Client: What stands out at this site on the DUF3144 domain-containing protein from Oceanospirillaceae?

Consultant: A phenylalanine in a loop near the start of the chain, beside a largely helical surface.

Client: Here is the target: MSTDENLFDEAFVEATNRLIEIANEMGAKYGDHKMGVAFIYAAARYNAYIAAGSVTDADELAGKRDKAVEYFTDRFRQLYDGNLQDYIANFDEYMGAAAEEEATAETAH

And the starting nanobody: QVQLVESGGGLVQPGGSLRLSCAASGFVSNIFIMSWVRQAPGEGFEWVSSIVGRSLVYDGDSAKGRFTTSRDDAKNTLYLQMSNLQPEDTGVYYCATYTGVGQLLSRPSWGQGTQVTVSS

Predicted structure:
Amino acid sequence: MSTDENLFDEAFVEATNRLIEIANEMGAKYGDHKMGVAFIYAAARYNAYIAAGSVTDADELAGKRDKAVEYFTDRFRQLYDGNLQDYIANFDEYMGAAAEEEATAETAH
Amino acid sequence: QVQLVESGGGLVQPGGSLRLSCAASGFVSNIFIMSWVRQAPGEGFEWVSSIVGRSLVYDGDSAKGRFTTSRDDAKNTLYLQMSNLQPEDTGVYYCATYTGVGQLLSRPSWGQGTQVTVSS
Repeated sequence: MSTDENLFDEAFVEATNRLIEIANEMGAKYGDHKMGVAFIYAAARYNAYIAAGSVTDADELAGKRDKAVEYFTDRFRQLYDGNLQDYIANFDEYMGAAAEEEATAETAH
Repeated sequence: QVQLVESGGGLVQPGGSLRLSCAASGFVSNIFIMSWVRQAPGEGFEWVSSIVGRSLVYDGDSAKGRFTTSRDDAKNTLYLQMSNLQPEDTGVYYCATYTGVGQLLSRPSWGQGTQVTVSS
């Protein structure tokens, strides 16, 4: 884990928003469910790479495996729960535009 | 728009403690990330800590072992409990928030800061 680095700066916002925009593009092309699965897989794969980069060999990584899984899953659980709470609190604002777009597409018949 | 007001700063001796508060008002329903950032005189900004959602805290090196970050959702207030303060902790402490804008995050909103001075 990086020390002294500001995790939640403008670069974090840019990276987060860019990844979500890519996911939206791919979801429109391949389906939201498939993209959701791919995004979770990519997050796990990338974070496994980060964990592997913090050790010198496979035996050291194997020794840290259980803690690495606990750390990642606990952080993801809290992040996902926080995001769901945000969508619950702001549901009509966030999903109203999406519902209008869907309704317009359906009436384009 | 979110308005942020920091408070709780002051003059303390080395080893002392302070509790900073950041009260959020205005359009607060979509506040997602809240952070403490500090600036010593003549220096750049240093990240102190962030809280994501209700309880997920990330600490910078300056906060680990000495500072505790928390959030009171009912009051939309961010806290920084600081202990064992040292002269290098002197500076202006700001809070910043990131809000949701649909699926995306906004640019941060900043408060005006509260002065912390650690001096014998």

Consultant: That residue is the target's Phe8. Numbering is sequential along each chain, not by an antibody scheme. Changed residues are the binder's, and the partners they touch are the target's. All structures and outcomes here are computed, with nothing measured.

Client: Leu56 in CDR2 rests on Arg75, Gln78 and Leu79. Tell me whether Leu56Tyr leaves predicted binding better or worse than the start, our incumbent.

Consultant: Neither; it looks about equal. Tyrosine keeps Arg75 and Gln78 but loses Leu79, so the ring seems to offer no advantage. Leucine stays.

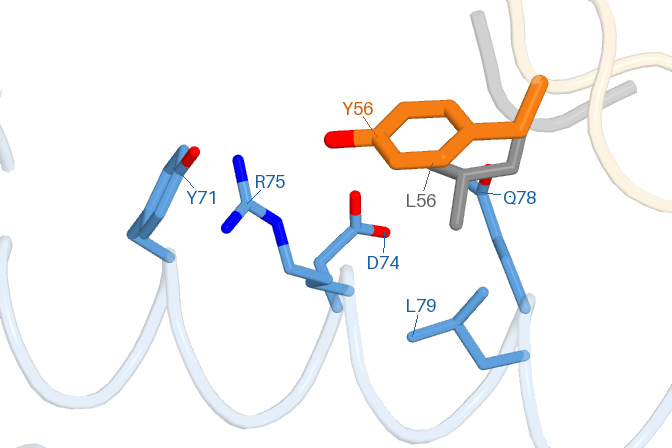
Leu56Tyr near target Arg75, Gln78 and Leu79, with the old side chain gray, the new one orange and target residues blue. Here and below, any dashes link polar atoms that lie close in one sampled model; only those that persist from model to model count as bonds in the text.

Client: Val101 in CDR3 grazes Tyr94. Does Val101Ala undermine the incumbent?

Consultant: No, it keeps pace in the prediction. Alanine grazes Tyr94 too, suggesting valine's extra carbons do little. Valine stays.

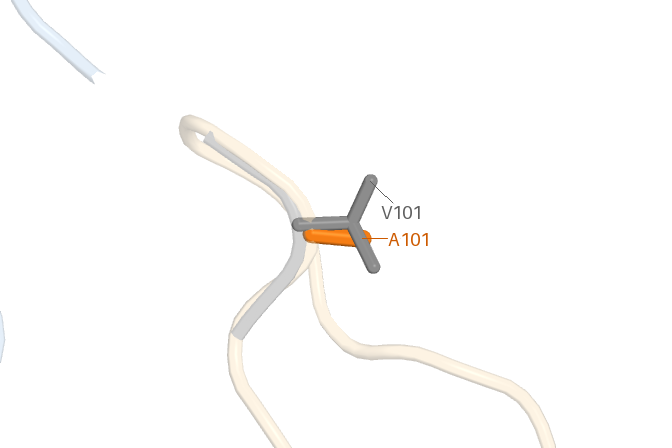
Val101Ala, with no target residue close enough to draw.

Client: Tyr98 in CDR3 touches Phe8 and Val13 and hydrogen-bonds to Phe8's backbone. Is predicted binding gained or reduced with Tyr98Ile?

Consultant: Gained, by a wide margin, making this the incumbent. Isoleucine gives up the hydrogen bond but keeps both nonpolar contacts, and the binder's Pro108 now meets Asp9. A compact, branched side chain probably lets the surfaces settle closer.

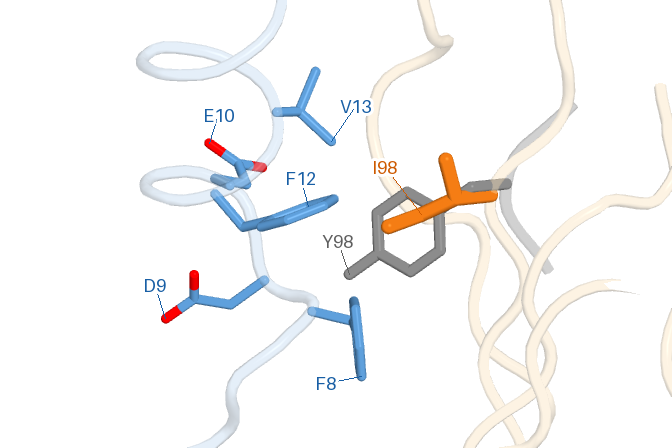
Tyr98Ile among target Phe8, Asp9, Phe12 and Val13.

Client: Arg54 in CDR2 lies against Gln85 and hydrogen-bonds to it. Is Arg54Tyr predicted to bind better or worse?

Consultant: About the same. Tyrosine only brushes Gln85, so that bond appears dispensable. Arginine remains.

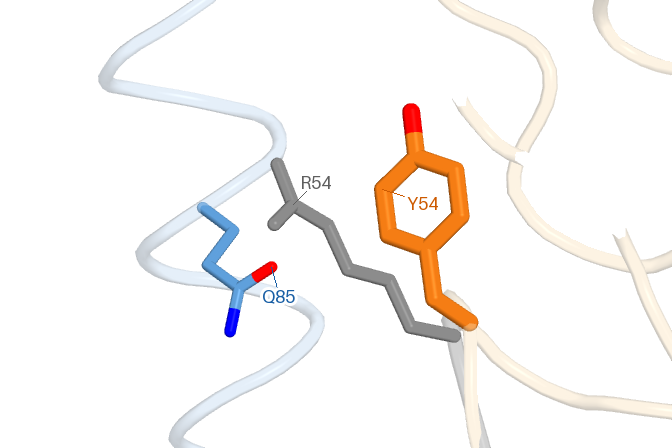
Arg54Tyr beside target Gln85.

Client: Tyr58 in CDR2 covers Leu7, Phe8 and Arg75, and Ile98 meets Phe8 and Val13. Leu105 in CDR3 touches Val13 and Thr16, its backbone bonded to Asn17. Does Tyr58Gly + Ile98Leu + Leu105Phe undermine the incumbent?

Consultant: Yes, severely, in the model, so all three are dropped. Gly58 has no lasting contact, Leu98 trades Phe8 for Phe12, and Phe105 loses Val13. Thinner coverage of the nonpolar patch may outweigh the few contacts gained elsewhere, but no single change can be blamed.

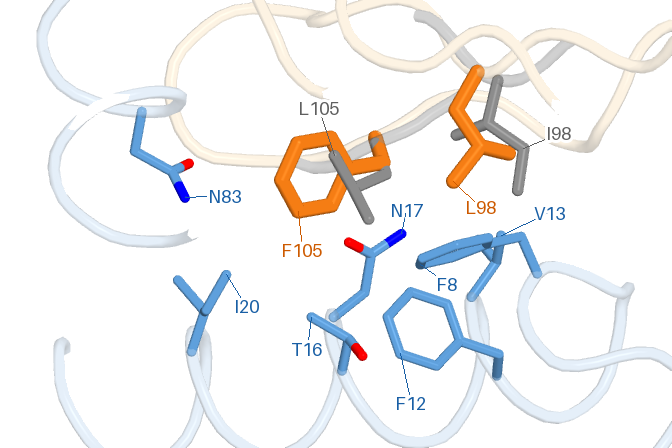
Leu105Phe and Ile98Leu with target Phe8, Phe12, Val13, Thr16 and Asn17.

Client: Gln103 in CDR3 leans on Ile20 and hydrogen-bonds to Asn24. Does Gln103Tyr gain or reduce expected binding?

Consultant: It reduces it sharply and is set aside. Tyrosine keeps Ile20 but loses the Asn24 bond, perhaps because its rigid ring cannot place a polar group where glutamine does.

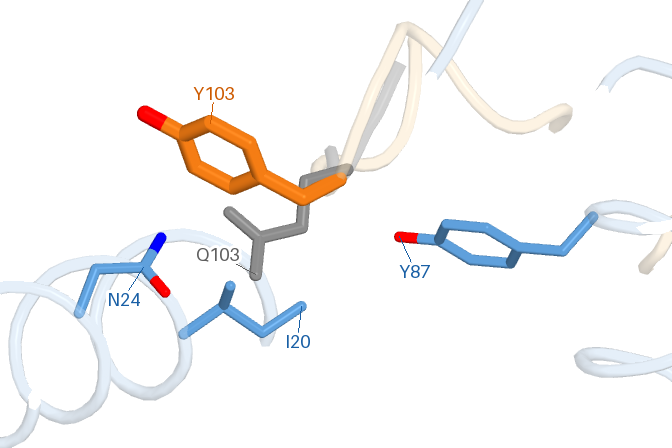
Gln103Tyr near target Ile20, Asn24 and Tyr87.

Client: From that same glutamine, tell me whether Gln103Lys comes out better or worse.

Consultant: Worse, by the prediction. Lysine bonds to Asn24 but leaves Ile20, and the binder's Leu105 slips off Val13. Each replacement keeps only one partner, so glutamine, which stays, probably suits by serving both.

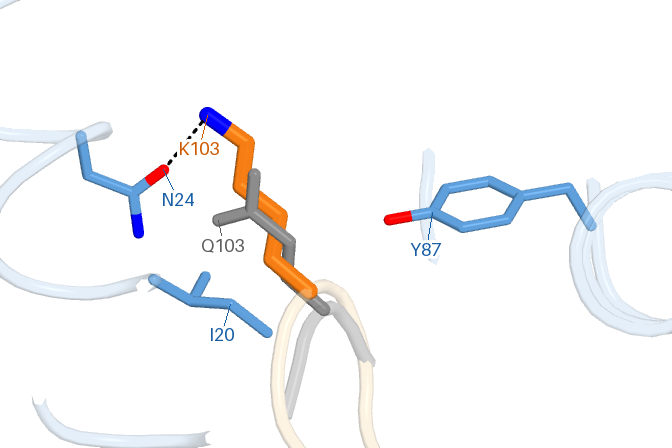
Gln103Lys near target Ile20, Asn24 and Tyr87.

Client: Ser106 in CDR3 just reaches Val13. Does the next trial, Ser106Thr, undermine predicted binding?

Consultant: No, it holds level. Threonine is equally peripheral, and a new hydrogen bond from the binder's Asn30 to Tyr94 brings no evident benefit. Serine stays.

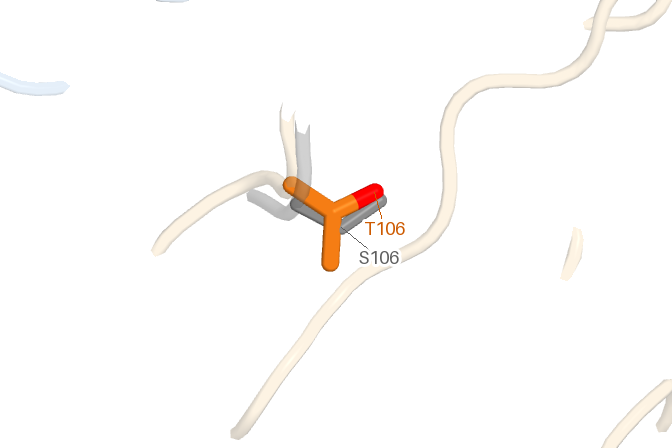
Ser106Thr, with no target residue near enough to show.

Client: Ile33 in CDR1 sits against Phe8 and Phe12. Is binding gained or reduced with Ile33Phe?

Consultant: Reduced, the model says, so isoleucine stays. Both partners remain, so the contacts don't explain it; a third ring may crowd the spot.

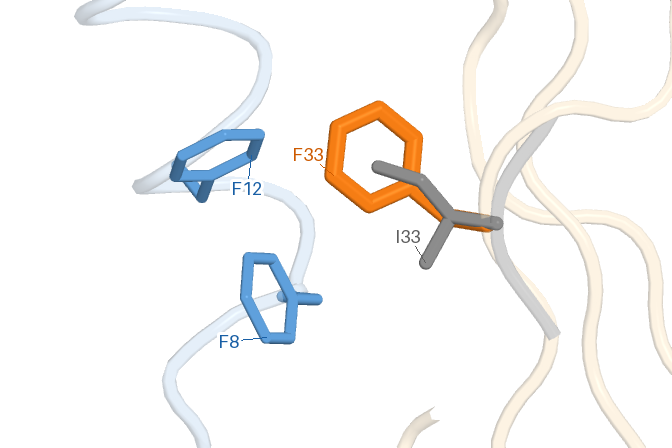
Ile33Phe against target Phe8 and Phe12.

Client: In CDR3, Ile98 holds Phe8 and Val13, Ser106 skims Val13, and Arg107 forms a salt bridge with Glu10. Is Ile98Thr + Ser106Asp + Arg107Phe better or worse?

Consultant: Predicted binding is worse, and none is kept. Thr98 hardly reaches its partners, Asp106 stays marginal, and Phe107 touches Glu10 and Val13 without the charge pairing. The binder's Gly100 also loses its backbone bond to Tyr94. Any of these could contribute.

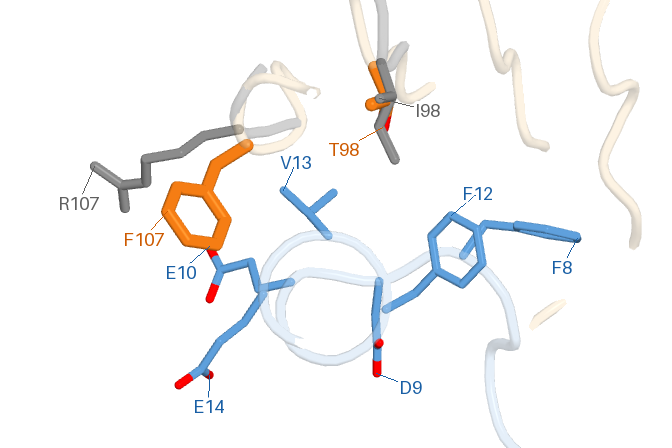
Arg107Phe and Ile98Thr with target Phe8, Glu10, Phe12 and Val13.

Client: Back to Arg54 and its bond to Gln85. Does Arg54Gln undermine the incumbent?

Consultant: No, modelled binding keeps pace. Glutamine, like tyrosine, makes only glancing contact with Gln85, which again suggests a tolerant position. Arginine remains.

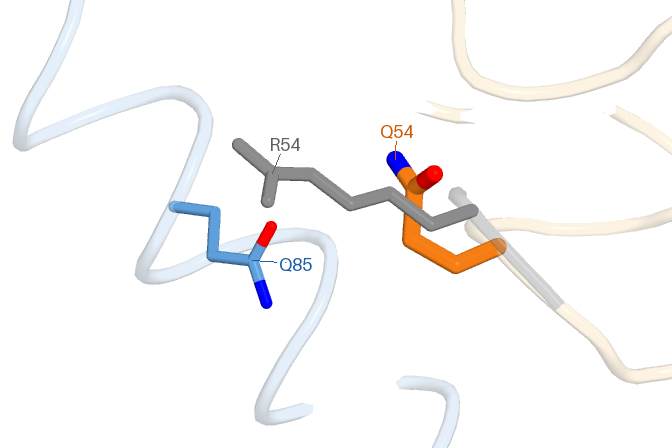
Arg54Gln beside target Gln85.

Client: Leu105 lies on Val13 and Thr16, with that backbone bond to Asn17. Is expected binding gained or reduced with Leu105Asp?

Consultant: Greatly reduced, so leucine stays. The model finds no reliable placement for this variant, leaving its contacts unknown. Burying a carboxylate against a largely nonpolar surface is probably costly.

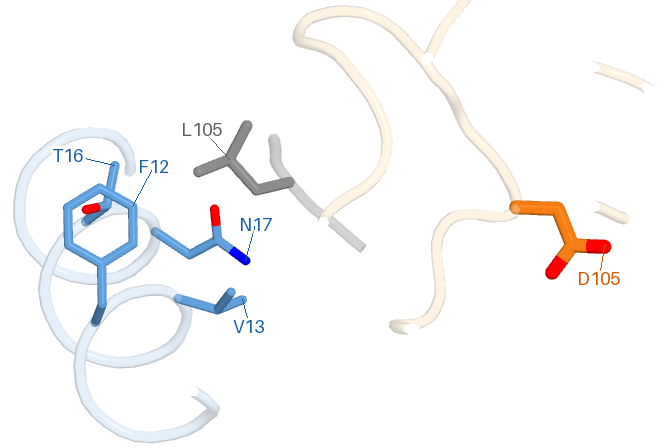
Leu105Asp, laid onto the earlier design's pose, near target Phe12, Val13, Thr16 and Asn17.

Client: Ser35 in CDR1 lightly touches Phe8. Tell me whether Ser35Ala does better or worse.

Consultant: Worse in the prediction, so serine stays. Alanine has no stable target contact. So small a loss hardly explains the result; the hydroxyl may support the binder's own structure.

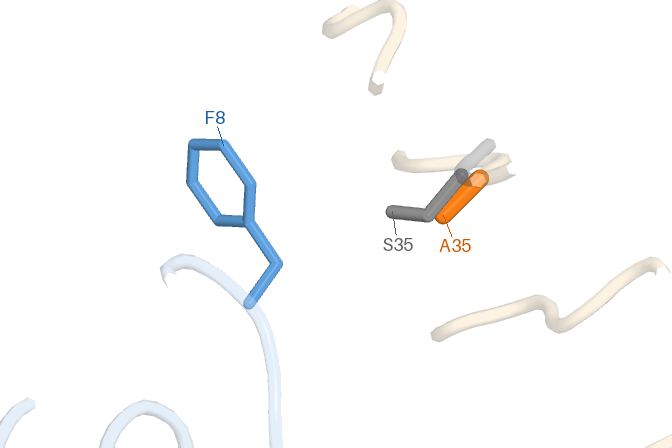
Ser35Ala near target Phe8.

Client: Gly102 in CDR3 passes close to Tyr87 and Tyr94. Does Gly102Phe undermine the incumbent?

Consultant: Yes, predicted binding falls, and glycine stays. The ring reaches Glu93, Tyr94 and Ala97, but the binder's Gly100 loses its bond to Tyr94. The loop may need glycine's flexibility more than added contact.

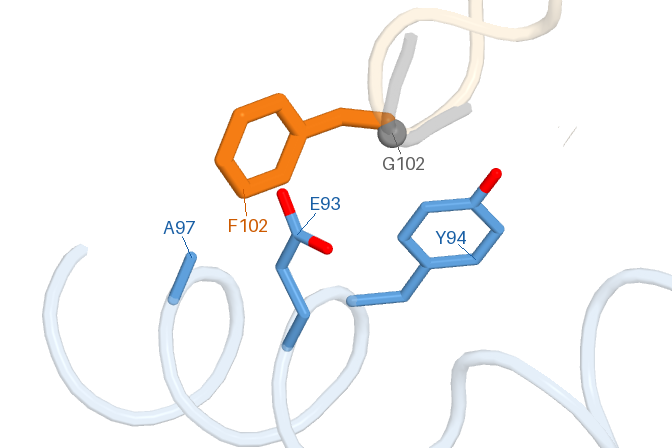
Gly102Phe with target Glu93, Tyr94 and Ala97.

Client: Phe32 in CDR1 rests on Gly82 and Asn83. Is binding gained or reduced with Phe32Met?

Consultant: Gained, according to the model, and this becomes the incumbent. Methionine lies along Asn83 and Asp86. Its flexible chain plausibly follows this polar stretch of helix better than a rigid ring.

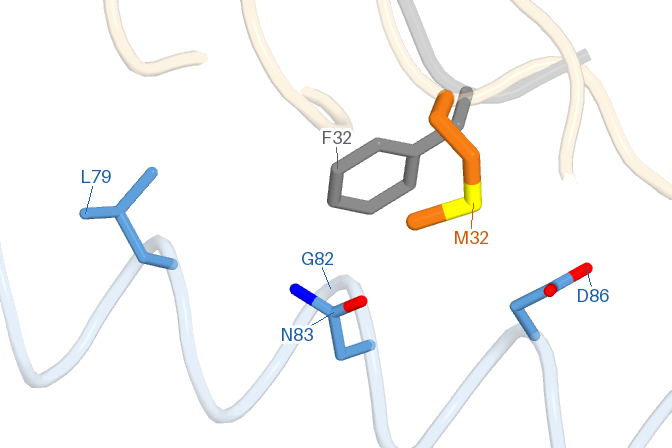
Phe32Met with target Gly82, Asn83 and Asp86.

Client: Asn30 in CDR1 skirts Asp86, Asn90 and Tyr94. Does Asn30Lys leave predicted binding better or worse?

Consultant: Neither, so asparagine stays. Lysine forms a salt bridge with Glu93, and the binder's Ser29 gains a backbone bond to Asn90, but its Gly100 lets go of Tyr94. These may cancel, and exposed salt bridges often add little.

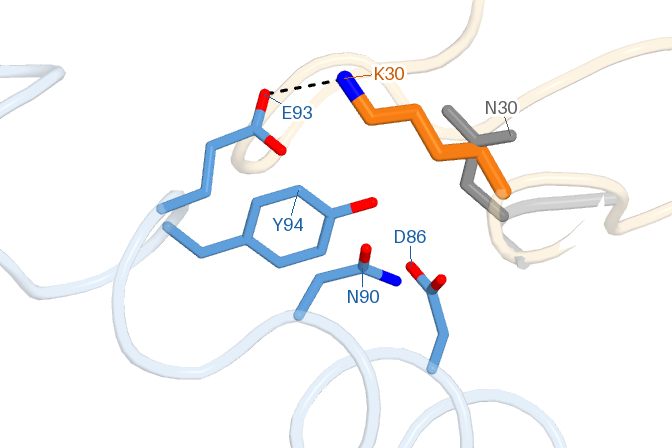
Asn30Lys near target Asp86, Asn90, Glu93 and Tyr94.

Client: Ile98 still meets Phe8 and Val13. Does Ile98Phe undermine the incumbent?

Consultant: Yes, with a large predicted loss, so isoleucine stays. Phenylalanine keeps both partners and adds Asp9. Since tyrosine also does far worse than isoleucine, aromatic bulk seems the likely problem, rather than tyrosine's hydroxyl.

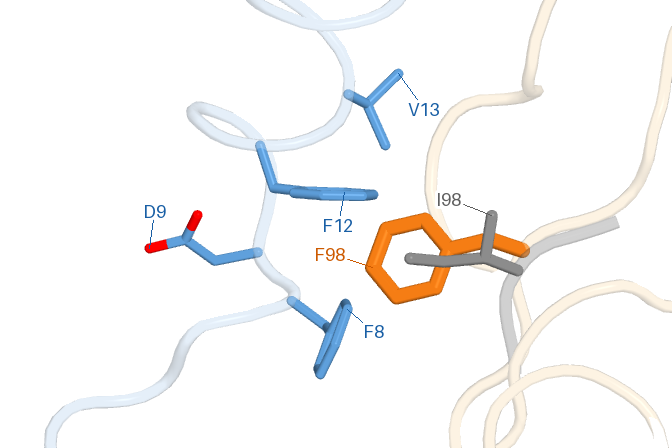
Ile98Phe among target Phe8, Asp9, Phe12 and Val13.

Client: Returning to Ile33, on Phe8 and Phe12, is expected binding gained or reduced with Ile33Val?

Consultant: Neither; it's essentially unchanged, and isoleucine remains. Valine keeps Phe8 while the binder's Ile98 picks up Phe12, perhaps compensating. This position seems to accept a trim more readily than a ring.

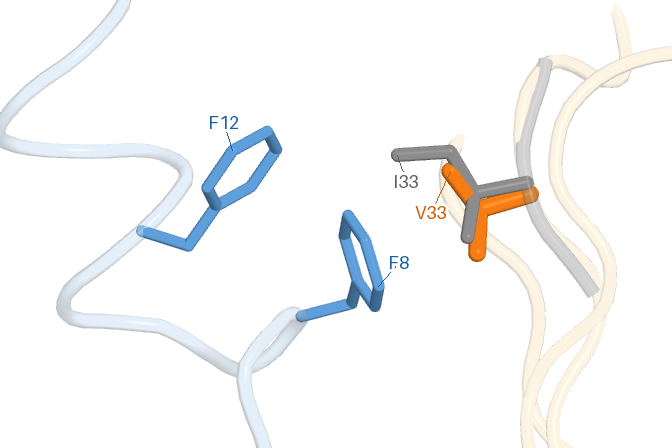
Ile33Val against target Phe8 and Phe12.

Client: In CDR2, Gly53 has no lasting contact and Tyr58 covers Leu7 and Phe8. Leu104 in CDR3 touches Asn17 and Ile20. Tell me whether Gly53Ala + Tyr58Trp + Leu104Tyr is better or worse.

Consultant: Better, as predicted, and all three are kept. Ala53 reaches Leu79 and Gly82, and Trp58 spans Leu7, Phe8 and Arg75. Tyr104 keeps leucine's partners, adds Glu21 and hydrogen-bonds to Asn24. The binder's Arg54 also gains a salt bridge with Asp86. Fuller coverage probably helps, though the credit cannot be divided.

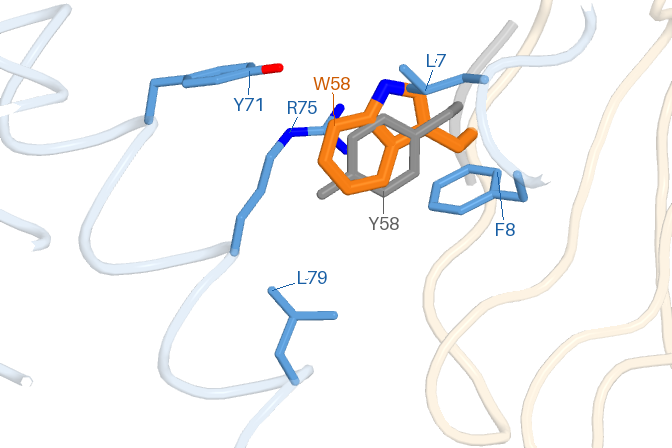
Tyr58Trp with target Leu7, Phe8, Arg75 and Leu79.

Client: Which design is best overall?

Consultant: That one, carrying Phe32Met + Gly53Ala + Tyr58Trp + Tyr98Ile + Leu104Tyr. It is predicted to bind far better than the start, with a confidently modelled interface.

Its sequence is: QVQLVESGGGLVQPGGSLRLSCAASGFVSNIMIMSWVRQAPGEGFEWVSSIVARSLVWDGDSAKGRFTTSRDDAKNTLYLQMSNLQPEDTGVYYCATITGVGQYLSRPSWGQGTQVTVSS

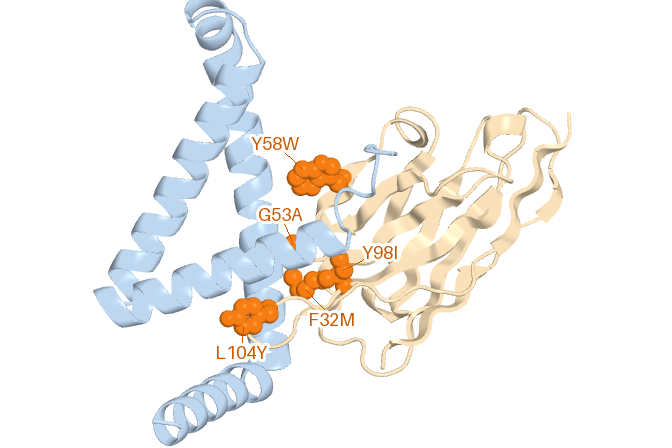
The final complex, target pale blue and binder pale orange, with side chains that differ from the start as orange spheres.

Client: So what does this target want from a binder?

Consultant: The predictions favor close nonpolar cover over the target's Phe8, Phe12 and Val13. On the binder, that means isoleucine at 98, isoleucine or valine at 33, and leucine at 105, with Trp47, Ser50, Val52 and Trp58 also surrounding Phe8.

Along the helices, they favor Gln103 serving both Ile20 and Asn24, and flexible Met32 against Asn83 and Asp86. Ala53, Trp58 and Tyr104 are supported only as a set. The binder's Ser35 and Gly102 are best left alone, while its positions 30, 54, 56, 101 and 106 tolerate the replacements tried without gain.

They disfavor rings at binder positions 33, 98, 102 and 103, lysine at 103 and aspartate at 105. Extra contacts alone are a poor guide here, because a larger side chain can touch more of the target and still be predicted to bind less well.